The starting design was an antibody Fv modelled against a largely helical face of a putative pterin-4-alpha-carbinolamine dehydratase from Deinococci.

Target sequence: MATKLGEKEIENALKNLPGWQLTQGRIEKTYKFDSYAHGVSFAVRVALLAEKTNHHPDSLEIMWGRVKVAYVTHSAGGVTPLDLEAAAQVDALA

Starting design: VH: QVQLQQSGPRLVRPSQTLSLTCAISGDSGDPRLSFSSWIRQSPSRGLEWLGRTLARSAGANDYAVSVKSRITVNPDTSRNQFTLQLNSVTPEDTALYYCARTHILLNNLEIWGQGTLVTVSS VL: QSALTQPASVSGSPGQSITISCTGTSSEIGENDLVSWYQQHPDKAPKVLLYEVKERPSGVSSRFSGSKSGNTASLTISGLQAEDQADYHCSSRDSIRTWVFGGGTKLTVL

A model of the two together, with the target as the first chain:
Amino acid sequence: MATKLGEKEIENALKNLPGWQLTQGRIEKTYKFDSYAHGVSFAVRVALLAEKTNHHPDSLEIMWGRVKVAYVTHSAGGVTPLDLEAAAQVDALA
Amino acid sequence: QVQLQQSGPRLVRPSQTLSLTCAISGDSGDPRLSFSSWIRQSPSRGLEWLGRTLARSAGANDYAVSVKSRITVNPDTSRNQFTLQLNSVTPEDTALYYCARTHILLNNLEIWGQGTLVTVSS
Amino acid sequence: QSALTQPASVSGSPGQSITISCTGTSSEIGENDLVSWYQQHPDKAPKVLLYEVKERPSGVSSRFSGSKSGNTASLTISGLQAEDQADYHCSSRDSIRTWVFGGGTKLTVL
Repeated sequence: MATKLGEKEIENALKNLPGWQLTQGRIEKTYKFDSYAHGVSFAVRVALLAEKTNHHPDSLEIMWGRVKVAYVTHSAGGVTPLDLEAAAQVDALA
Repeated sequence: QVQLQQSGPRLVRPSQTLSLTCAISGDSGDPRLSFSSWIRQSPSRGLEWLGRTLARSAGANDYAVSVKSRITVNPDTSRNQFTLQLNSVTPEDTALYYCARTHILLNNLEIWGQGTLVTVSS
Repeated sequence: QSALTQPASVSGSPGQSITISCTGTSSEIGENDLVSWYQQHPDKAPKVLLYEVKERPSGVSSRFSGSKSGNTASLTISGLQAEDQADYHCSSRDSIRTWVFGGGTKLTVL
């Protein structure tokens, strides 16, 4: 079972994950794209990654020219190292 | 305890691909929660950080600008290894290459391999 | 290319204290606490001495201490010993998610 991280630990780890922020108990990042279709393509790849790894975003929002991805581990009541790993994997898809 | 053991060729011809492997031993921790990095050292340039990846993902998330177009770092968690590939090498890529590892929560290069001197020449 | 500036060499006598500086930009040093220091003896891999400016890993002597002021980080070695003769490297992350190193400092213990 993954261990919940303290806020200070999360913020320190996010120094390694530029653009990810701790917001209301979740880690979140918004990605920008030059078209809606490119954003949809990215979002589909994020969803497929989640199925492969069995760790899903808390939310995955497709907007005009932007996609927002958020992670938290509900079973732990907060952000865990699995969320940080997922954030890094999603960055590699962009 | 935890050790990084490097392997790979010591001589590579210009324009070819330099490939090195770093094997991790003695660690019962979860390698998925570690960054795997490559650094090189030469007399003229000192230490240069080349790139890193998280253990379970194909490809590295971060590469140094100077090598970004030519480098790939690949994890292989099934064999507890990771690799460096540097394409289109020139004599300027001659250096002592190190692998290194750190935990996702840490911001340093805690554990280093023994180093592999790679010469790029005809 | 190295983005961090270190003196090329420093020297001291046994028992004295010395300080090695590492200067960068605000994005490399001033705005974060990610500076690390590595000791490298001849023909050996670097070994971490300090991380996050002043934190010592287990097994590193308290004679090694670190600080930061503005865009300059400092490594201080107190009670110099002959075995401290080595190269010392600083590093930090920049704002674009890469690590950079200083040029290195050769410490001679006289």

All structures and binding changes described here were computed, not measured. Binder residues carry H: for the heavy chain or L: for the light chain, and target residues have no prefix. Numbering runs sequentially along each chain rather than following an antibody scheme.

Four binder side chains gathered around the target's Asn16: H:Arg52, H:Asn107 and L:Arg93 hydrogen-bonded to it, and H:Phe35 lay against it. Nearby, L:Glu52 hydrogen-bonded to Asn12, L:Leu34 rested on Lys15 and H:Leu105 on Leu5, while L:Arg97 touched Pro18 and formed a salt bridge with Asp91. Along the target's C-terminal helix, H:Leu33 met Pro81, H:Ile104 met Leu84, H:Arg32 met Glu85, and H:Leu54 spanned Glu85 and Ala88.

## Round 1: H:F35R and L:L34V

This pair underperformed the starting design in silico. H:Phe35 in CDR-H1 had offered Asn16 an aromatic surface, and L:Leu34 in CDR-L1 had leaned on Lys15. The variant could not be placed reliably, so its contacts are unknown. Either a new charge near two arginines or valine's shorter reach may have been costly.

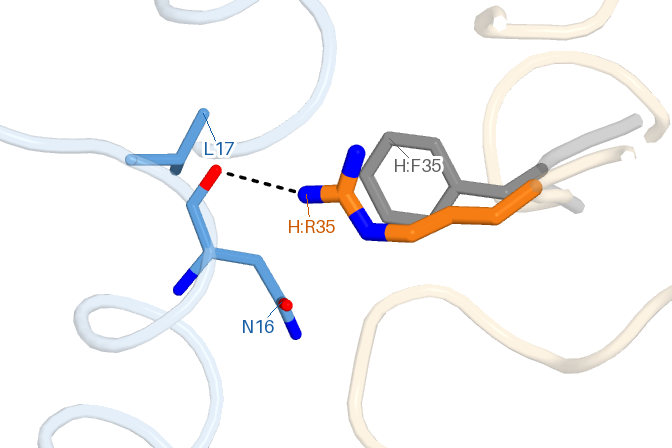
H:F35R is shown near Asn16 and Leu17, with the old side chain gray, the new one orange and the target's residues blue. Throughout, dashed lines are the polar contacts of just the one model drawn; the text follows the consensus of the predictions, so the two can differ.

## Round 2: H:R52S

On its own, H:R52S underperformed in silico. The CDR-H2 arginine had lain against Asn16 and hydrogen-bonded to it, including to its backbone. No dependable pose emerged with serine, whose hydroxyl probably sat too close to the binder's main chain to replace those bonds.

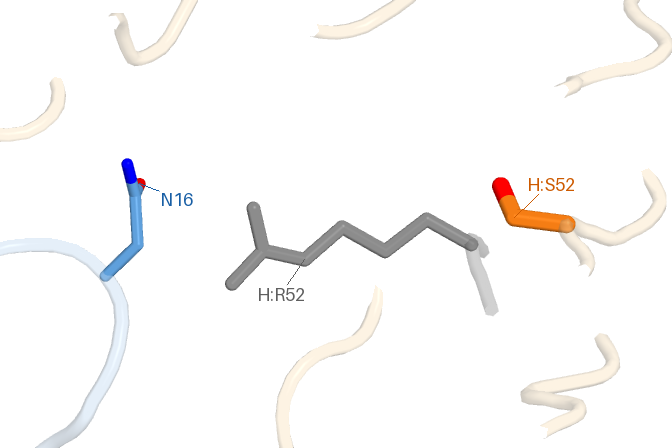
H:R52S is shown beside the target's Asn16.

## Round 3: H:L105D and L:E52Q

Together these substitutions underperformed the running best in silico. H:Leu105 in CDR-H3 had made a nonpolar contact with Leu5, and L:Glu52 in CDR-L2 had bonded to Asn12. The new arrangement was uncertain. Glutamine can still hydrogen-bond, so a carboxylate facing hydrophobic surface is the likelier culprit, although the two effects were not separated.

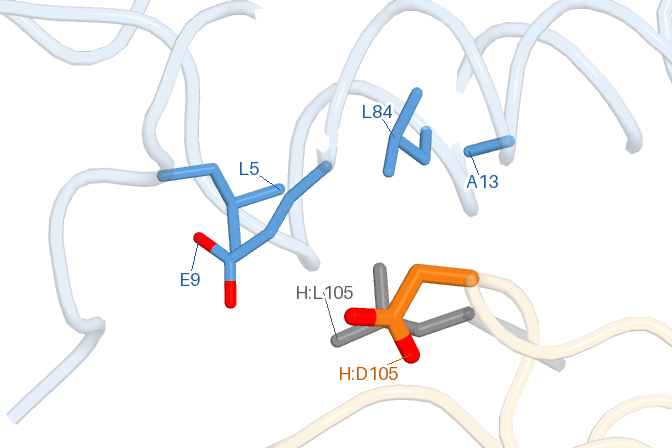
H:L105D appears among the target's Leu5, Glu9, Ala13 and Leu84.

## Round 4: H:R32G and H:R56S

This variant performed about level with the running best in silico and was not kept. Glycine in CDR-H1 only grazed Glu85, where H:Arg32 had rested. In CDR-H2, H:Ser56 gained a hydrogen bond to Glu85, whereas the arginine had lacked a consistent partner. H:Leu54 also lost contact with Ala88. The new bond may have offset the lost packing.

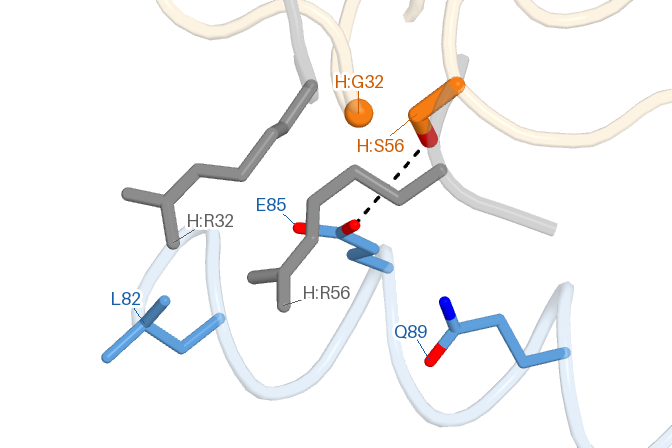
H:R32G and H:R56S are drawn with the target's Leu82, Glu85 and Gln89.

## Round 5: H:R32S and H:L106I

In silico, the combination underperformed. H:Arg32 had lain against Glu85, while H:Leu106 in CDR-H3 had only brushed Asn16, and the variant had no trustworthy placement. Shortening H:Arg32 had been tolerated alongside H:R56S, so the difference could reflect the absence of that serine or strain from a beta-branched residue in CDR-H3.

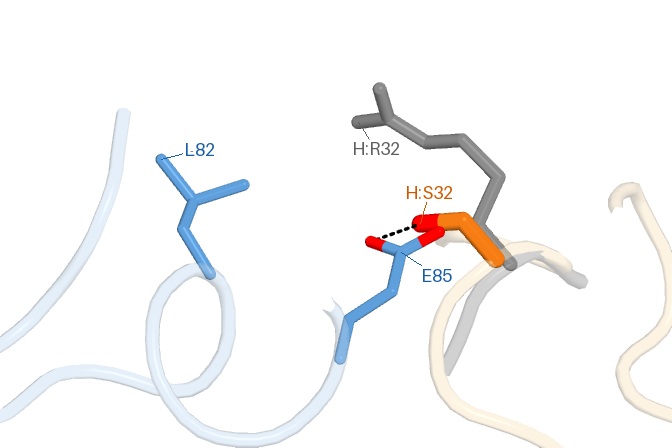
H:R32S is shown near the target's Leu82 and Glu85.

## Round 6: H:R32Y and L:L34G

These two substitutions also underperformed in silico. Tyrosine removed a positive charge beside Glu85, and glycine removed the whole side chain that had met Lys15. Either could plausibly have loosened the interface, but the modelled complex was too uncertain to tell.

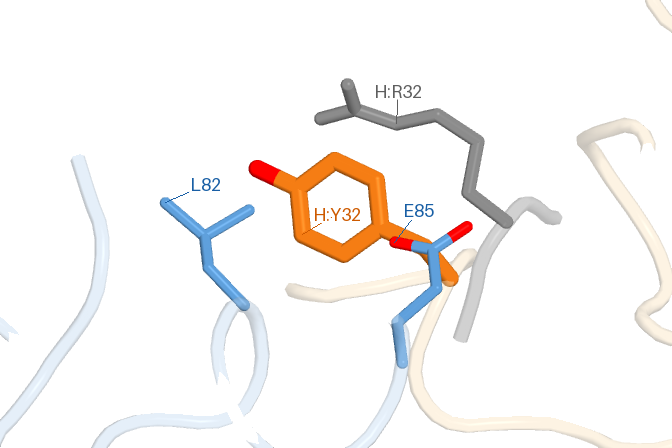
H:R32Y is shown near the target's Leu82 and Glu85.

## Round 7: L:L34F

Tested alone, L:L34F underperformed the running best in silico. Leucine had rested on Lys15, whose long aliphatic stem can support nonpolar contact, and phenylalanine yielded no reliable pose. Hydrophobic character was apparently not enough, and the site may also depend on leucine's size and shape.

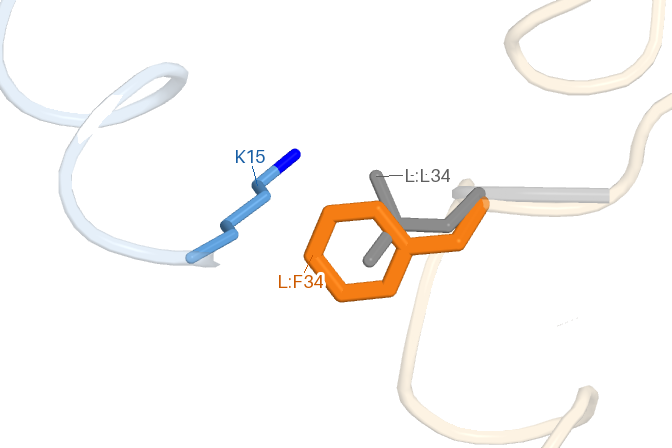
L:L34F is laid onto the earlier design's pose beside the target's Lys15.

## Round 8: H:F35Y and H:L54V

The double variant underperformed in silico. Tyrosine added a hydroxyl to the ring facing Asn16, and valine shortened the CDR-H2 side chain that had spanned Glu85 and Ala88. Without a credible new pose, crowding at the first site and lost reach at the second both remain possible.

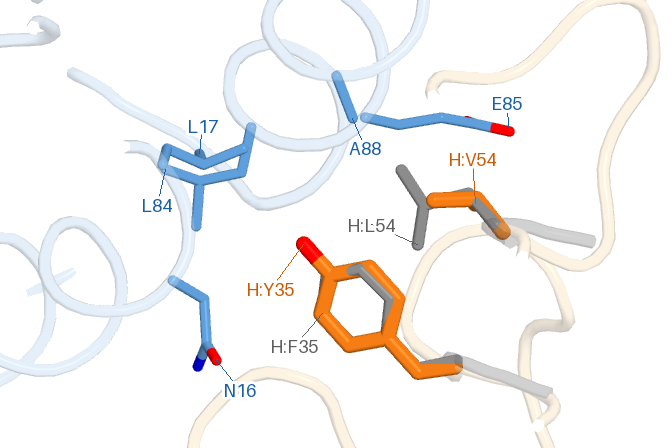
H:L54V and H:F35Y are laid onto the earlier pose with the target's Asn16, Leu17, Leu84, Glu85 and Ala88.

## Round 9: L:R93K

The lysine variant underperformed in silico. L:Arg93 in CDR-L3 had both touched and hydrogen-bonded to Asn16, and its replacement left the binder's position unresolved. Because the charge was preserved, the result suggests a role for arginine's longer reach or its flat array of hydrogen-bond donors.

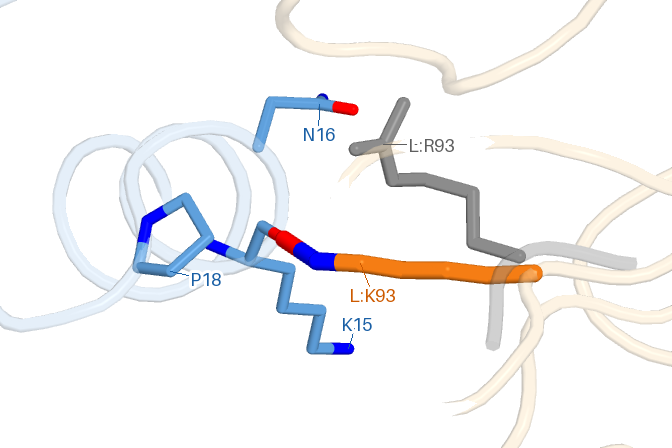
L:R93K appears with the target's Lys15, Asn16 and Pro18.

## Round 10: H:R56L and H:I104H

Against the running best, this pair underperformed in silico. H:Arg56 had made no lasting contact, while H:Ile104 in CDR-H3 had sat against Leu84. The variant's contacts could not be established. A polar imidazole might suit that leucine poorly, though a cost from H:R56L cannot be excluded.

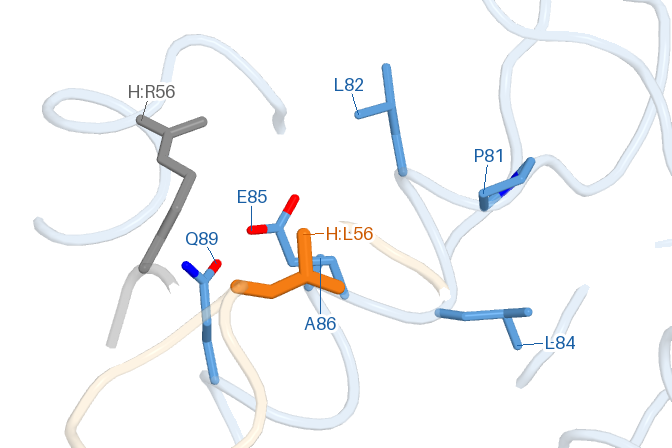
H:R56L is laid onto the earlier pose near target residues including Pro81, Leu84, Glu85 and Gln89.

## Round 11: H:N61K

H:N61K underperformed in silico, leaving the starting design as the running best. This CDR-H2 asparagine had no regular target partner, and the lysine variant could not be positioned with confidence. The contacts do not explain the result.

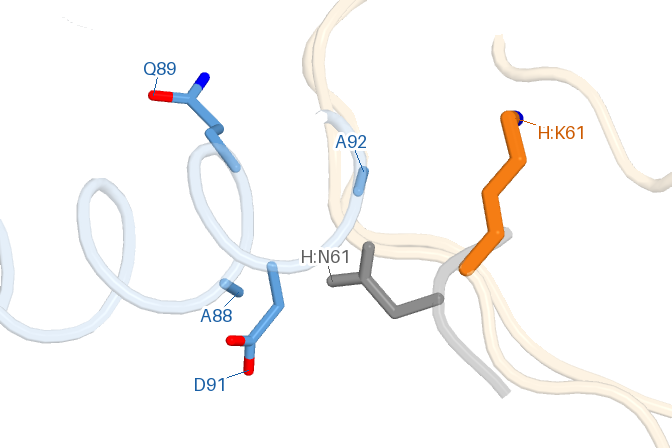
H:N61K is laid onto the earlier pose with the target's Ala88, Gln89, Asp91 and Ala92.

## Round 12: H:A60R and H:L109F

This pair outperformed the starting design in silico by a wide margin, and both substitutions were carried forward. Neither original residue had held a stable contact. Afterwards, H:Phe109 in CDR-H3 still had none, and H:Arg60 in CDR-H2 lay near Lys29, an unpromising meeting of like charges.

The binder as a whole had shifted, however. H:Asp30 gained a hydrogen bond to Gln89 and H:Arg32 settled against Gln89 and Ala92, while H:Leu54 left Ala88 and H:Ile104 left Leu84. The benefit may have come from this reseating, and it cannot be assigned to either substitution alone.

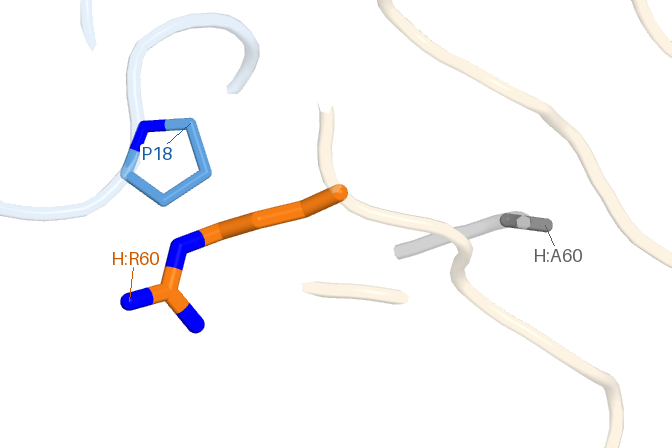
H:A60R is shown near the target's Pro18, with the old binder laid onto the new pose.

## Round 13: H:L105I and L:L34F

The variant heavily underperformed the new running best in silico. In the shifted pose, H:Leu105 had covered Pro81 and Leu84, and L:Leu34 had touched Asn12 and Lys15. No convincing pose remained after the substitutions. L:L34F had already been unfavorable alone, so the loss does not establish that isoleucine was harmful.

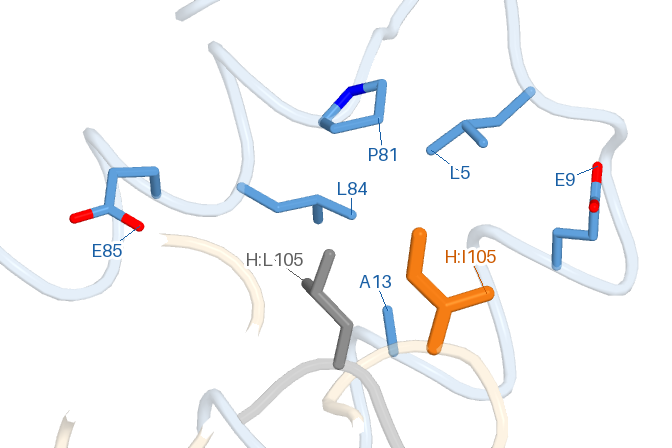
H:L105I is drawn among target residues including Leu5, Ala13, Pro81 and Leu84.

## Round 14: H:D30E and L:R93G

These substitutions underperformed by a large margin in silico. H:Asp30 in CDR-H1 had bonded to Gln89, and L:Arg93 to Asn16 and the backbone of Lys15. The variant's placement was unclear. Deleting the arginine side chain seems the more drastic change, but lengthening the aspartate could also have spoiled its bond.

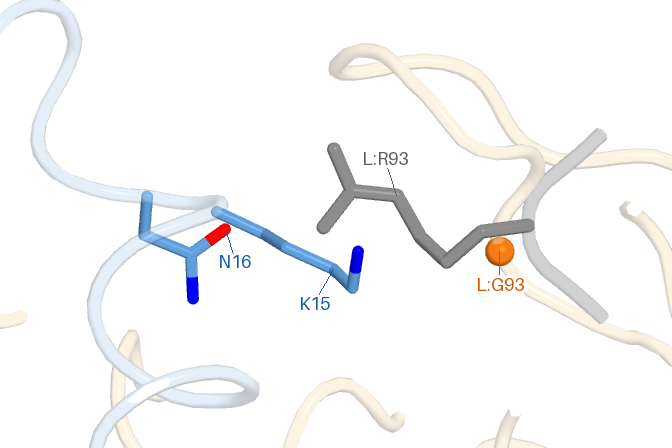
L:R93G is laid onto the earlier pose beside the target's Lys15 and Asn16.

## Round 15: H:L105T

By itself, H:L105T greatly underperformed in silico. Threonine touched Ala13 instead of leucine's partners, Pro81 and Leu84. Elsewhere, H:Asp30 lost its bond to Gln89, H:Arg52 lost its bond to the Lys15 backbone, and H:Leu54 came off Pro18. A larger, fully nonpolar side chain here probably helped seat the rest of the interface.

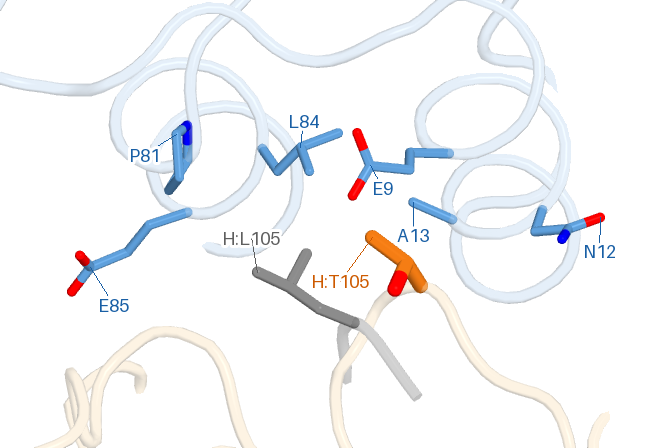
H:L105T appears with target residues including Asn12, Ala13, Pro81 and Leu84.

## Round 16: H:S57Y and L:L34S

In silico, this combination underperformed the running best. H:Tyr57 in CDR-H2 reached Ala88, where serine had made no persistent contact. L:Ser34, however, only skimmed Lys15, whereas leucine had covered both Asn12 and Lys15. The H:Asp30 bond to Gln89 and the H:Arg32 contact with Ala92 also disappeared. These losses seem to have outweighed the tyrosine's added contact.

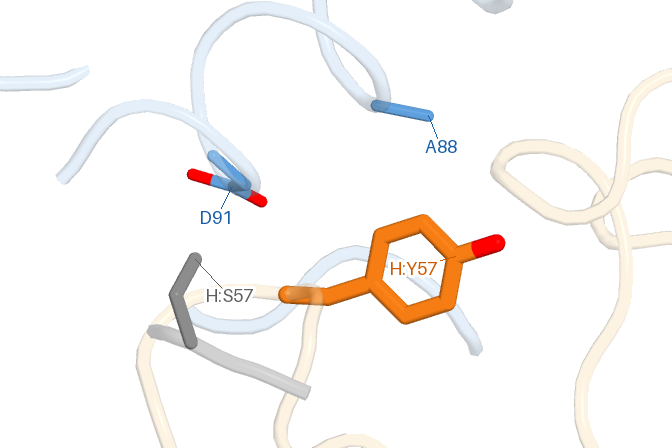
H:S57Y is shown by the target's Ala88 and Asp91, with the old binder laid onto the new pose.

## Round 17: H:L54F

H:L54F outperformed the running best in silico and was kept. Leucine had rested on Pro18, whereas phenylalanine only grazed Asn16, and L:Asp33 lost its contact with Lys8. These changes do not account for the gain. The larger ring might have supported the neighboring binder loops, but that is conjecture.

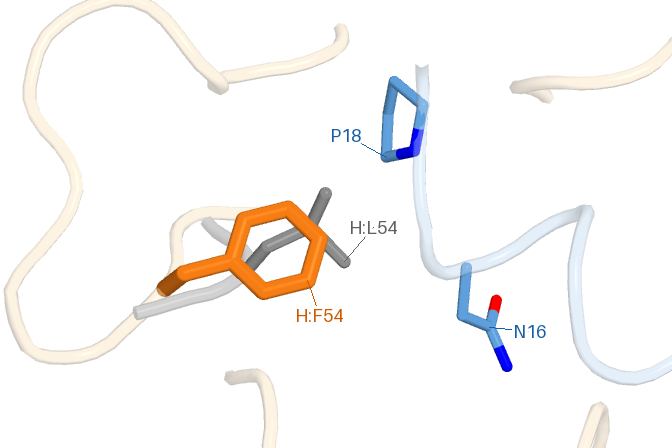
H:L54F is drawn with the target's Asn16 and Pro18.

## Round 18: L:R93L

With L:R93L, the design underperformed sharply in silico. Arginine had lain against Lys15 and hydrogen-bonded to Asn16, but leucine, with no side-chain donor, scarcely reached Asn16. The binder shifted: H:Arg32 left Ala92 for a salt bridge with Glu85, H:Phe54 met Ala88, and the bonds from H:Asp30 to Gln89 and from H:Arg52 to the Lys15 backbone were lost. Together with the lysine and glycine variants, this suggests that arginine's hydrogen bonding helped hold the pose.

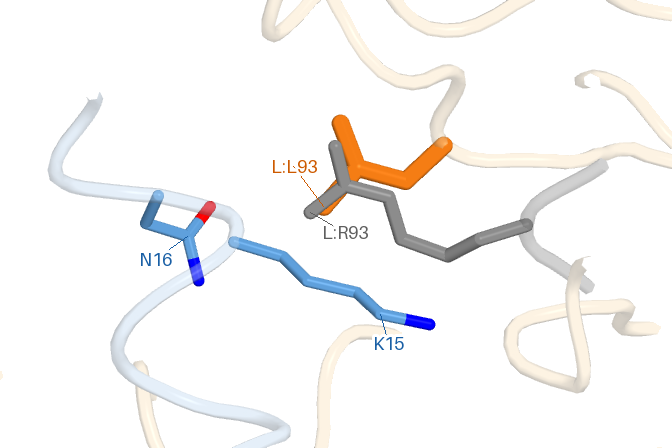
L:R93L is shown beside the target's Lys15 and Asn16.

The best design overall came from round 17. It carried H:L54F, H:A60R and H:L109F and far outperformed the start in silico, although its interface was predicted with only moderate confidence.

Final design: VH: QVQLQQSGPRLVRPSQTLSLTCAISGDSGDPRLSFSSWIRQSPSRGLEWLGRTFARSAGRNDYAVSVKSRITVNPDTSRNQFTLQLNSVTPEDTALYYCARTHILLNNFEIWGQGTLVTVSS VL: QSALTQPASVSGSPGQSITISCTGTSSEIGENDLVSWYQQHPDKAPKVLLYEVKERPSGVSSRFSGSKSGNTASLTISGLQAEDQADYHCSSRDSIRTWVFGGGTKLTVL

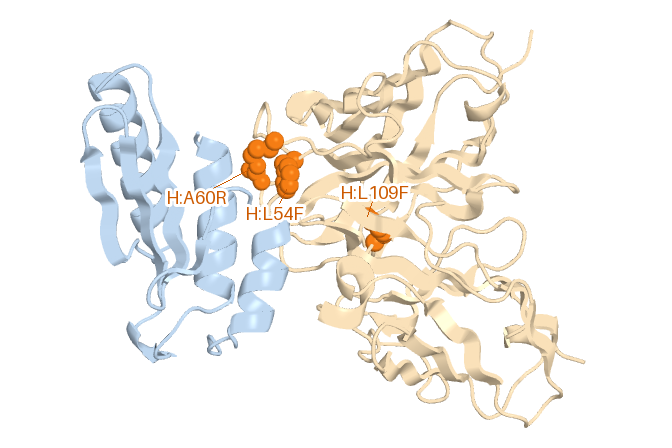
The whole final complex is shown with the target pale blue, the binder pale orange and the side chains that differ from the start as orange spheres.

Against this target, the predictions favor a binder that surrounds Asn16 with hydrogen bonds. In the final model these came from H:Arg52, H:Asn107, L:Arg93 and the backbones of H:Ile104 and H:Leu106, with H:Phe35 lying alongside. Single substitutions supported arginine at both H:52 and L:93, and at L:93 even lysine fell short.

Around that polar center, the predictions favor aliphatic side chains of suitable size: leucine at H:105 against Pro81 and Leu84, and leucine at L:34 against Asn12 and Lys15. H:Ile104 added packing against Leu17 and Ala88. Farther along the C-terminal helix, H:Asp30 bonded to Gln89, H:Arg32 and H:Arg56 met Ala92, and H:Arg60 formed a salt bridge with Asp91, though none of these positions was tested alone. Phenylalanine was preferred at H:54 despite little direct contact, and H:Arg60 and H:Phe109 were supported only as a pair.

The predictions argue against shortening the arginines around Asn16, placing a small polar residue at H:105, enlarging L:34 to phenylalanine or introducing lysine at H:61. They also caution against judging a substitution by its own contacts, because the largest predicted gain came with changes spread across the interface.